The binder, an antibody Fv, covered a mostly helical surface of a UPF0223 family protein from Lactobacillaceae. Lysines and an arginine gave this surface a positive character, with tyrosines, aliphatic residues and polar amides lying among them.

Target sequence: MKKENNNYEYPIDYDWSTEEITNIIKFYNVIEEAYEGGVDKNKLLSAYNDFRKIVPMKMDQNNLSKRFETESGYSIYKVIKAAQGATIEYIKF

Starting design: VH: EVQLVESGGGLVQPGGSLRLSCAASGFTITYYDMHWVRQAPGKGLEWVGLISPGSGRTIYDPKFQDRATISADNSKNTAYLQMNSLRAEDTAVYYCARRGIEPIDYWGQGTLVTVSS VL: DIQMTQSPSSLSASVGDRVTITCRASRDIDDNLNWYQQKPGKAPKVLIYYADNLEEGVPSRFSGSGSGTDYTLTISSLQPEDFATYYCLQDVTGVATFGQGTKVEIK

Predicted complex (target, then binder):
């Protein structure tokens, strides 16, 4: 899958169902929103929970996060860490 | 302020059961994994298992799998540990802890379970 | 099932000493290794996550290093408040495993 406006590809496992791929892309989109204009904390954490249901193993989560950061320059780790620790409802990088 | 408060410890007879609660405040458990870790007196830390309350998914150390049940009540922001068929070696302080994207970062103060006849 | 071997089991050191504690995993854990400090009567506290990342608020004298199967916690200049028991933890597959602990005592 390729993001239109930044000309990079999303890390996708093509063994996933269409619904799973859709939710993974939604997760990547909320990470991008956090860097590109800000995103609601609860929207971000909800997408993170959907991601963890699809990718339950820590090693696989780390692999996708590294590949996403290599392509996008965005750190899933930093965004989610900030969201989990935030007392405010809006996350922006 | 993040807090985890364990309760339900005490004296239990061999063959009995423990049922522990972990009441969380300052965060919503559905965005975390909730862990149970125990420590026998004078001994090291021993991981029991976890629940991901957002999905209900549980994972156990295999040595506890057939007698431990971890659950959560998201409306009460509370996780639970049930263990059956207790033996003297199950005497320990039982901690709950949360894990976000970081490793386990906040721990409760623990609750002591003593298994003795 | 991943086994964690932590060494030494205990050590004696003086304030100002450099202290090194090691953990070895039975297989490659891809830096999914965390370090915890526990003082008597207290719950553990995280120091280092993902092998070499210092947790917020932890003094810079603590550092983590290593890769693959071999990991190290270093305290560059031991302070009085650092006398405690230290544990490593791996969580690469969801099933977590602690090392047996290293007690750091006053010499």

All structures and effects on binding described here were computed, not measured. HC and LC mark the binder's heavy and light chains, each numbered sequentially rather than by an antibody convention; residues without a prefix belong to the target.

## Candidate 1

With glutamine in place of HC Ile101 and tryptophan in place of LC Asn32, predicted recognition was far poorer than in the starting design. The isoleucine, in CDR-H3, had nestled against Tyr48, Ile76, Tyr77, Ile80 and Lys81, and the asparagine had hydrogen-bonded to Asn62. No reliable pose emerged. Either polarity in that largely hydrophobic patch or bulk beside Asn62 could have been responsible.

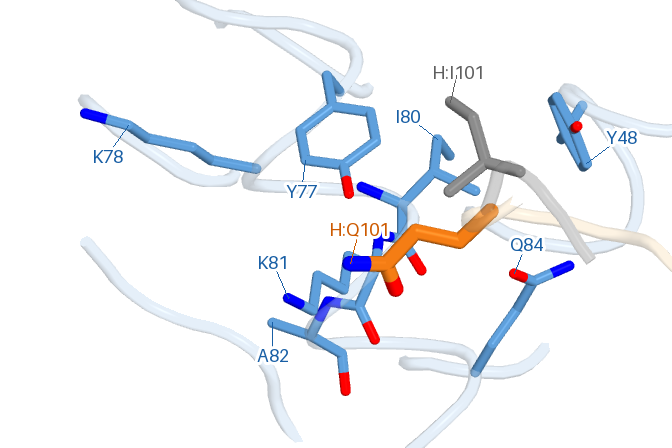
Glutamine at HC 101, overlaid on the earlier pose near Tyr48, Tyr77 and Ile80, with the old side chain gray, the new orange and target residues blue. Throughout, dashed lines are the polar contacts of just the one model drawn; a bond that most other predictions lack is treated as absent in the text.

## Candidate 2

Leucine replaced HC Tyr31, arginine HC Tyr32 and serine HC Arg99. In silico, affinity was on par with the starting design, which was retained. Packing on Leu45 and Asn49 disappeared, but both new CDR-H1 residues made backbone hydrogen bonds with Arg52, and the arginine still lay against Gln84. The serine removed a like charge beside Lys58. Gains and losses may have cancelled.

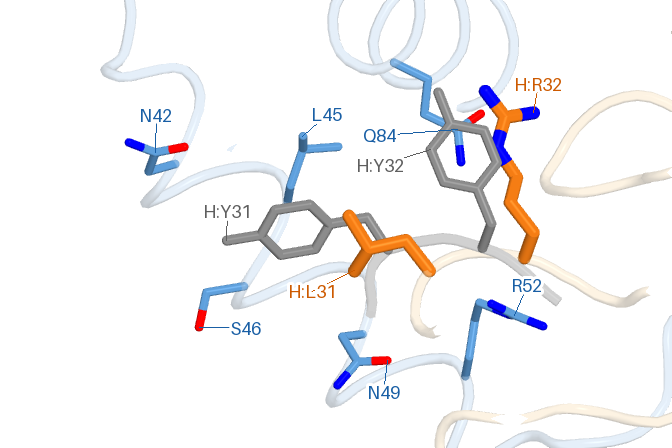
Leucine at HC 31 and arginine at HC 32, with Leu45, Asn49, Arg52 and Gln84.

## Candidate 3

This variant had leucine in place of both HC Asp33 and LC Tyr50. The predicted verdict was a severely impaired binder. Leucine could supply neither the aspartate's salt bridge to Arg52 nor the tyrosine's hydrogen bond to Lys66, and the pose became uncertain.

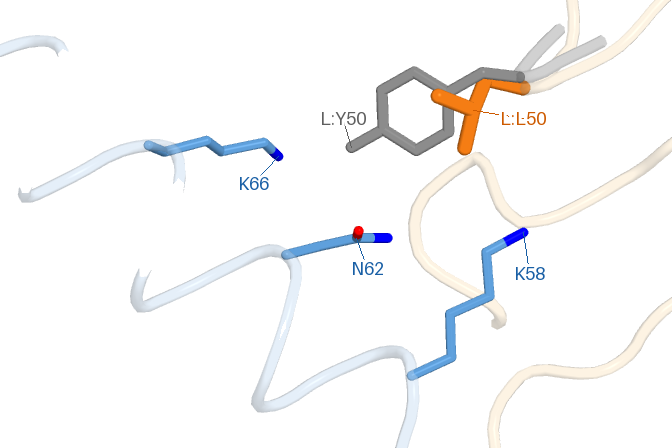
Leucine at LC 50, with Lys58, Asn62 and Lys66.

## Candidate 4

Serine in place of HC Glu102 left the starting design the better predicted binder. The glutamate had rested on Tyr77 and formed a salt bridge with Lys81. The variant had no dependable pose, suggesting that the charge pair mattered in this background.

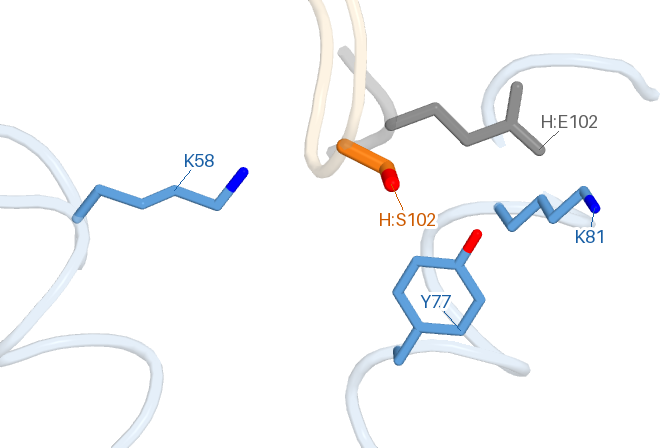
Serine at HC 102, overlaid on the earlier pose near Lys58, Tyr77 and Lys81.

## Candidate 5

With alanine in place of HC Gly54, leucine in place of HC Ile101 and methionine in place of LC Tyr50, predicted recognition was poorer. The binder shifted: leucine met Gln61, Ile76 and Tyr77, giving up Tyr48, Ile80, Lys81 and the backbone bond to Gln84. Methionine lost the Lys66 bond, while alanine only grazed the target. New hydrogen bonds to Arg52 apparently did not compensate.

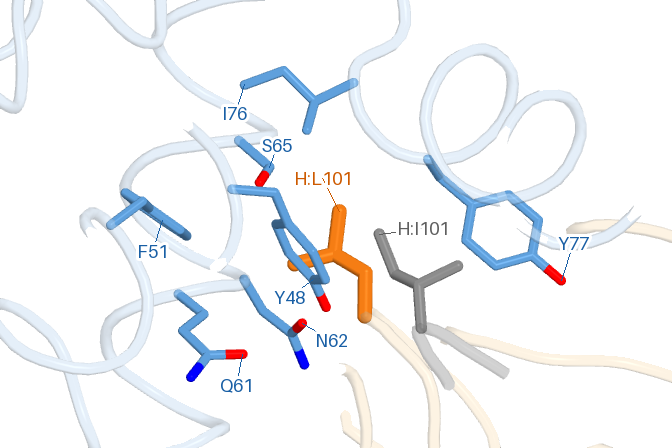
Leucine at HC 101, with Tyr48, Gln61, Ile76 and Tyr77.

## Candidate 6

Alanine replaced HC Gly54, aspartate LC Asn32 and valine LC Leu33. Computed affinity improved, and this became the best design so far. In CDR-L1, the aspartate formed a salt bridge with Lys58, where asparagine had offered a neutral hydrogen bond to Asn62. HC Thr30 also gained a backbone bond to Arg52. Alanine touched the target lightly and valine made no steady contact, so charge pairing was a plausible, though not isolated, cause.

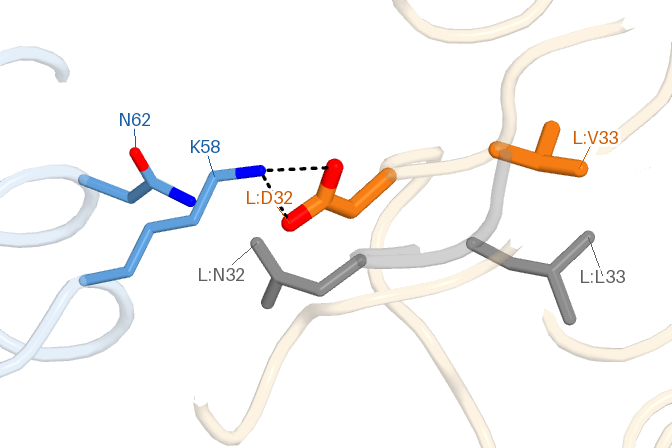
Aspartate at LC 32 and valine at LC 33, with Lys58 and Asn62.

## Candidate 7

This variant carried arginine in place of HC Ile101 and tryptophan in place of LC Asp30. It was predicted to be greatly impaired, and no trustworthy pose was found. One swap put positive charge at the hydrophobic patch near Lys81; the other removed a salt bridge to Lys66. Both seemed ill suited to this surface.

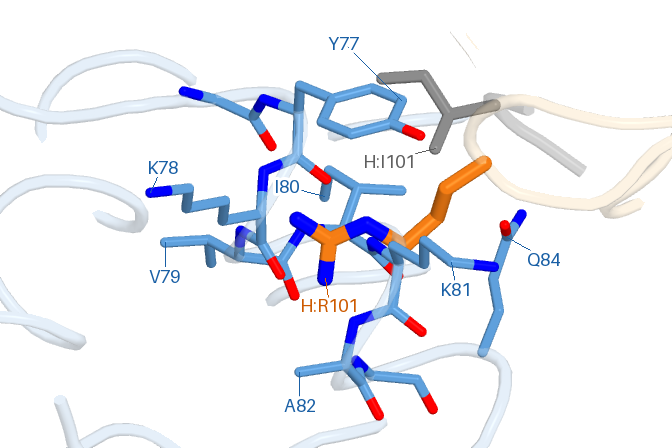
Arginine at HC 101, overlaid on the earlier pose near Ile76, Tyr77, Ile80 and Lys81.

## Candidate 8

Given leucine in place of HC Ile101 and asparagine in place of LC Tyr49, the variant fell far behind the best design so far in predicted binding. The framework tyrosine had lain against Tyr77 and Lys81, residues also covered by the isoleucine. Removing the ring while changing the aliphatic branching may have undermined that shared packing, but the pose was unresolved.

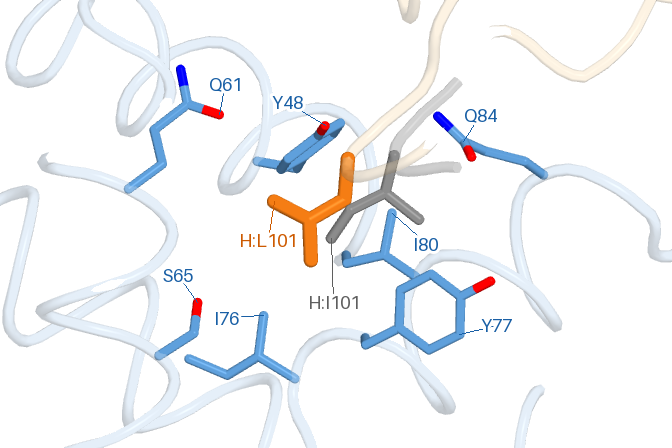
Leucine at HC 101, with Tyr48, Ile76, Tyr77 and Ile80.

## Candidate 9

With serine in place of HC Glu102 and valine in place of LC Thr93, predicted recognition improved, and both swaps were kept. Unlike in candidate 4, the glutamate had no salt bridge to lose, only a backbone bond to Lys81, and serine preserved the Tyr77 packing. Valine brushed Met59, whereas threonine had brushed Met57. LC Tyr50 lost its Lys66 bond and LC Asp91 its packing on Lys58, so the contacts did not explain the gain.

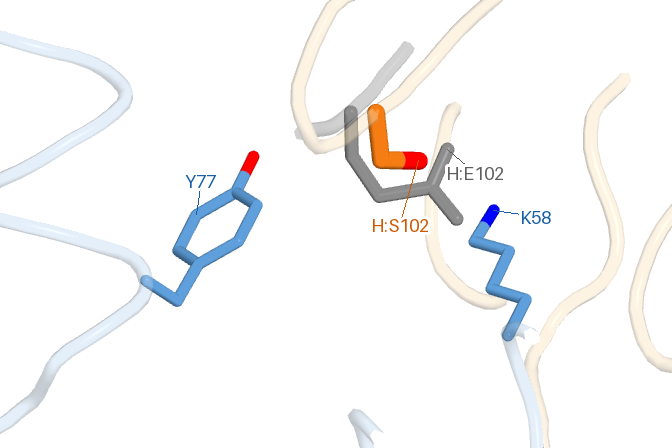
Serine at HC 102, with Lys58 and Tyr77.

## Candidate 10

Leucine replaced HC Ile104, and in silico affinity declined sharply. The isoleucine had no steady target contact, and the variant could not be placed reliably. An indirect effect on the shape of CDR-H3 was one possibility.

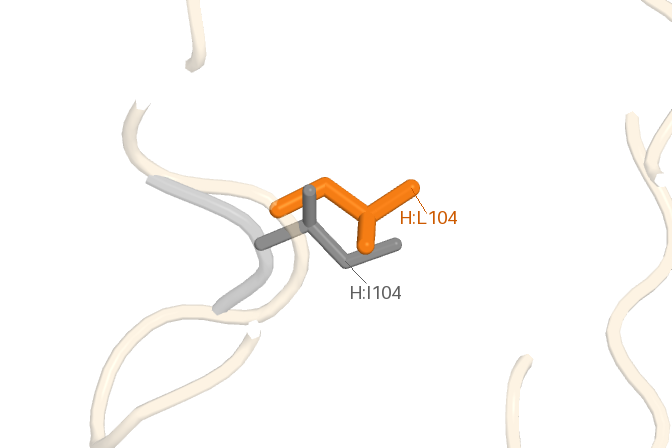
Leucine at HC 104, overlaid on the earlier pose, with no target residue close enough to draw.

## Candidate 11

Alanine in place of HC Arg99 gave an equivalent predicted binder and was not adopted. Alanine withdrew from Lys58, ending both packing and like-charge proximity. The salt bridge from LC Asp32 to Lys58 and the HC Thr30 bond to Arg52 also vanished, perhaps offsetting any relief from repulsion.

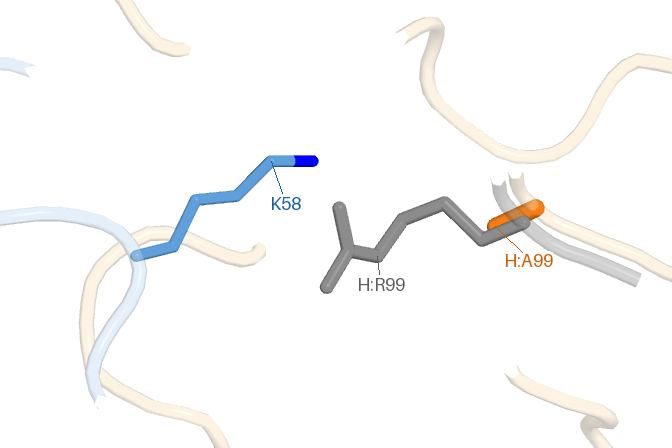
Alanine at HC 99, with Lys58.

## Candidate 12

With glycine in place of HC Ser55, the best design so far was matched in predicted binding and stayed unchanged. Both residues merely skimmed Lys53, suggesting that this CDR-H2 hydroxyl contributed little.

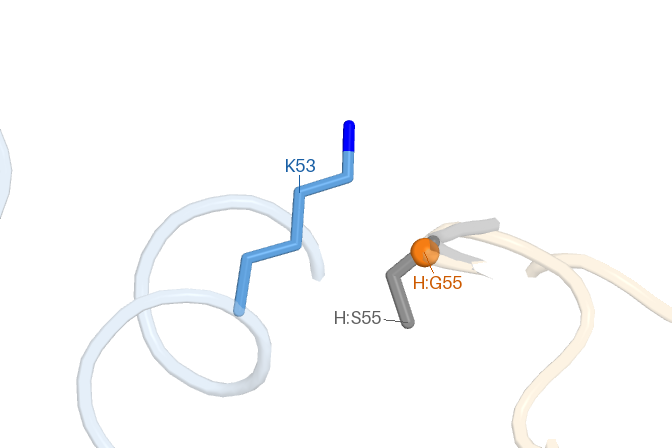
Glycine at HC 55, with Lys53.

## Candidate 13

Lysine replaced HC Ser55, aspartate LC Tyr49 and arginine LC Asp91. Predicted recognition was far poorer, with no settled pose. The swaps placed positive charge near Lys53, removed the ring against Tyr77 and Lys81, and reversed the charge of a salt-bridge partner of Lys58. Repulsion and lost packing could both have contributed.

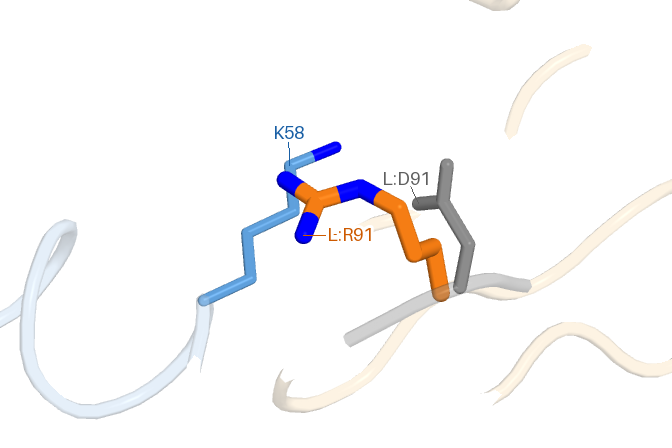
Arginine at LC 91, overlaid on the earlier pose near Lys58.

## Candidate 14

With glycine in place of HC Tyr32, computed affinity dropped steeply. The ring had covered Gln84, whereas glycine only grazed Arg52. HC Thr30 lost its bond to Asn49 and HC Arg57 its hold on Pro56. New contacts, including a salt bridge from HC Asp105 to Lys81, apparently could not make up the difference.

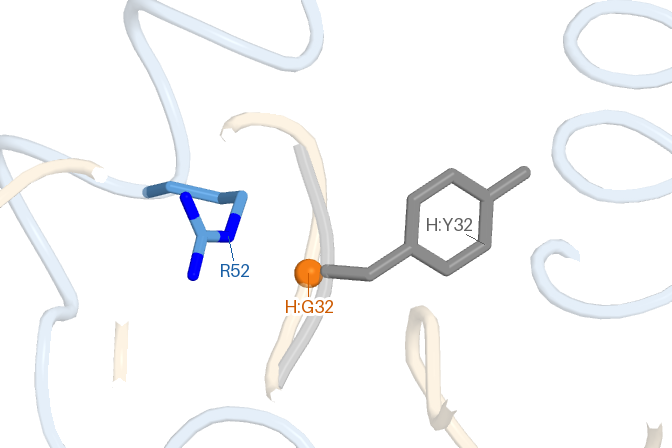
Glycine at HC 32 near Arg52, with the earlier binder overlaid on the new pose.

## Candidate 15

This variant had threonine in place of HC Asp33, leucine in place of HC Ile101 and asparagine in place of LC Asp32. The predicted verdict was a much weaker binder, whose pose was uncertain. The carboxylates paired with Arg52 and Lys58 were removed just as the hydrophobic anchor was reshaped, so no single swap could be blamed.

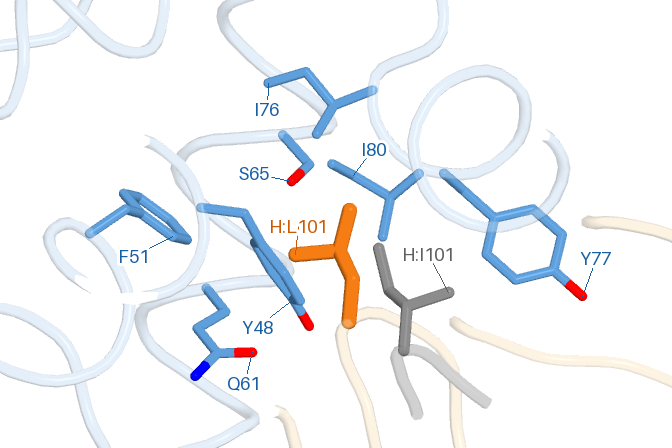
Leucine at HC 101, with Tyr48, Ile76, Tyr77 and Ile80.

## Candidate 16

Leucine in place of HC Tyr32 left the best design so far well ahead in predicted binding, and gave no credible pose. Hydrophobic bulk alone thus seemed insufficient against Gln84. Since arginine had been tolerated in candidate 2, albeit with other swaps, reach and a polar tip may have mattered.

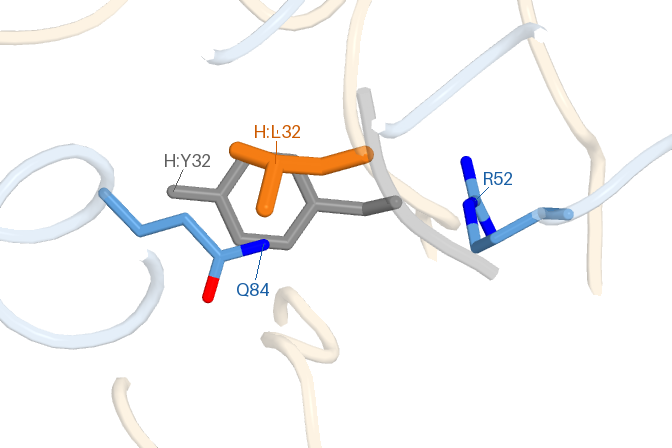
Leucine at HC 32, with Arg52 and Gln84.

## Candidate 17

With histidine in place of HC Pro103, predicted recognition improved, and the swap was kept. Proline had lightly touched Lys81; histidine lightly touched both Lys58 and Lys81. Such slight contacts did not explain the gain, although releasing proline's backbone constraint may have helped CDR-H3 settle.

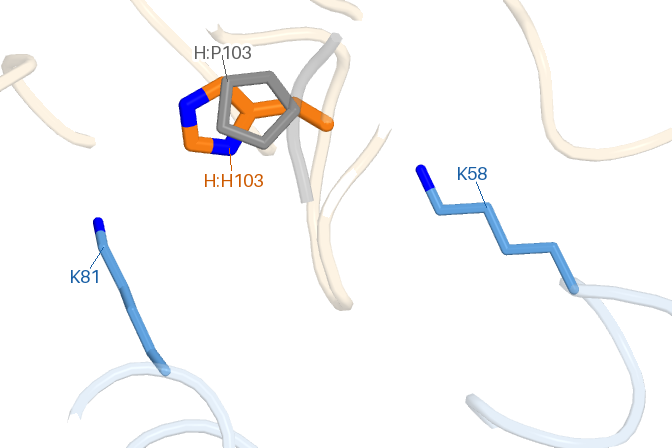
Histidine at HC 103, with Lys58 and Lys81.

## The resulting interface

Candidate 17 was the best overall, with a confidently modelled interface and far better predicted binding than the starting design. It carried HC Ala54, Ser102 and His103, and LC Asp32, Val33 and Val93.

Final design: VH: EVQLVESGGGLVQPGGSLRLSCAASGFTITYYDMHWVRQAPGKGLEWVGLISPASGRTIYDPKFQDRATISADNSKNTAYLQMNSLRAEDTAVYYCARRGISHIDYWGQGTLVTVSS VL: DIQMTQSPSSLSASVGDRVTITCRASRDIDDDVNWYQQKPGKAPKVLIYYADNLEEGVPSRFSGSGSGTDYTLTISSLQPEDFATYYCLQDVVGVATFGQGTKVEIK

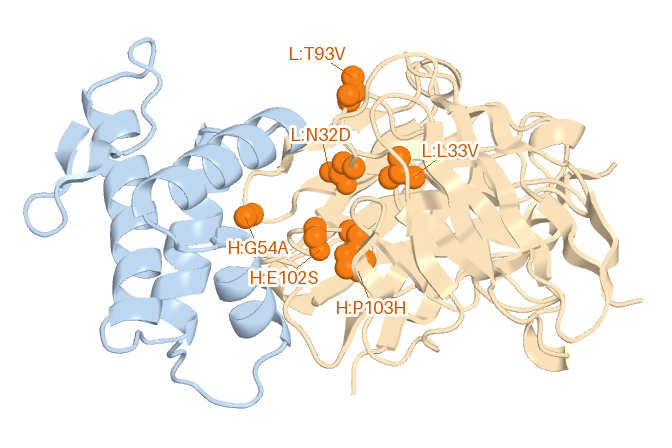
The final complex, with the target pale blue, the binder pale orange and side chains that differ from the start as orange spheres.

The predictions favored carboxylates facing the target's positive charges: HC Asp33 at Arg52, LC Asp32 and Asp91 at Lys58, and LC Asp30 at Lys66. They also favored isoleucine at HC 101 against Tyr48, Tyr77, Ile80 and Lys81. Every variant replacing it fared worse, although each carried other swaps. Tyrosine suited HC 32, against Gln84, while HC Tyr31 covered Leu45 and Asn49 and LC Val92 met Met59 through packing and a backbone hydrogen bond.

Serine or glycine served at HC 55, and arginine or alanine at HC 99. Histidine was preferred to proline at HC 103, whereas the fit of serine at HC 102 depended on the accompanying residues. The predictions argued against glycine or leucine at HC 32, leucine at HC 104, and combinations that removed the LC Tyr49 ring or stripped acidic partners from this basic surface.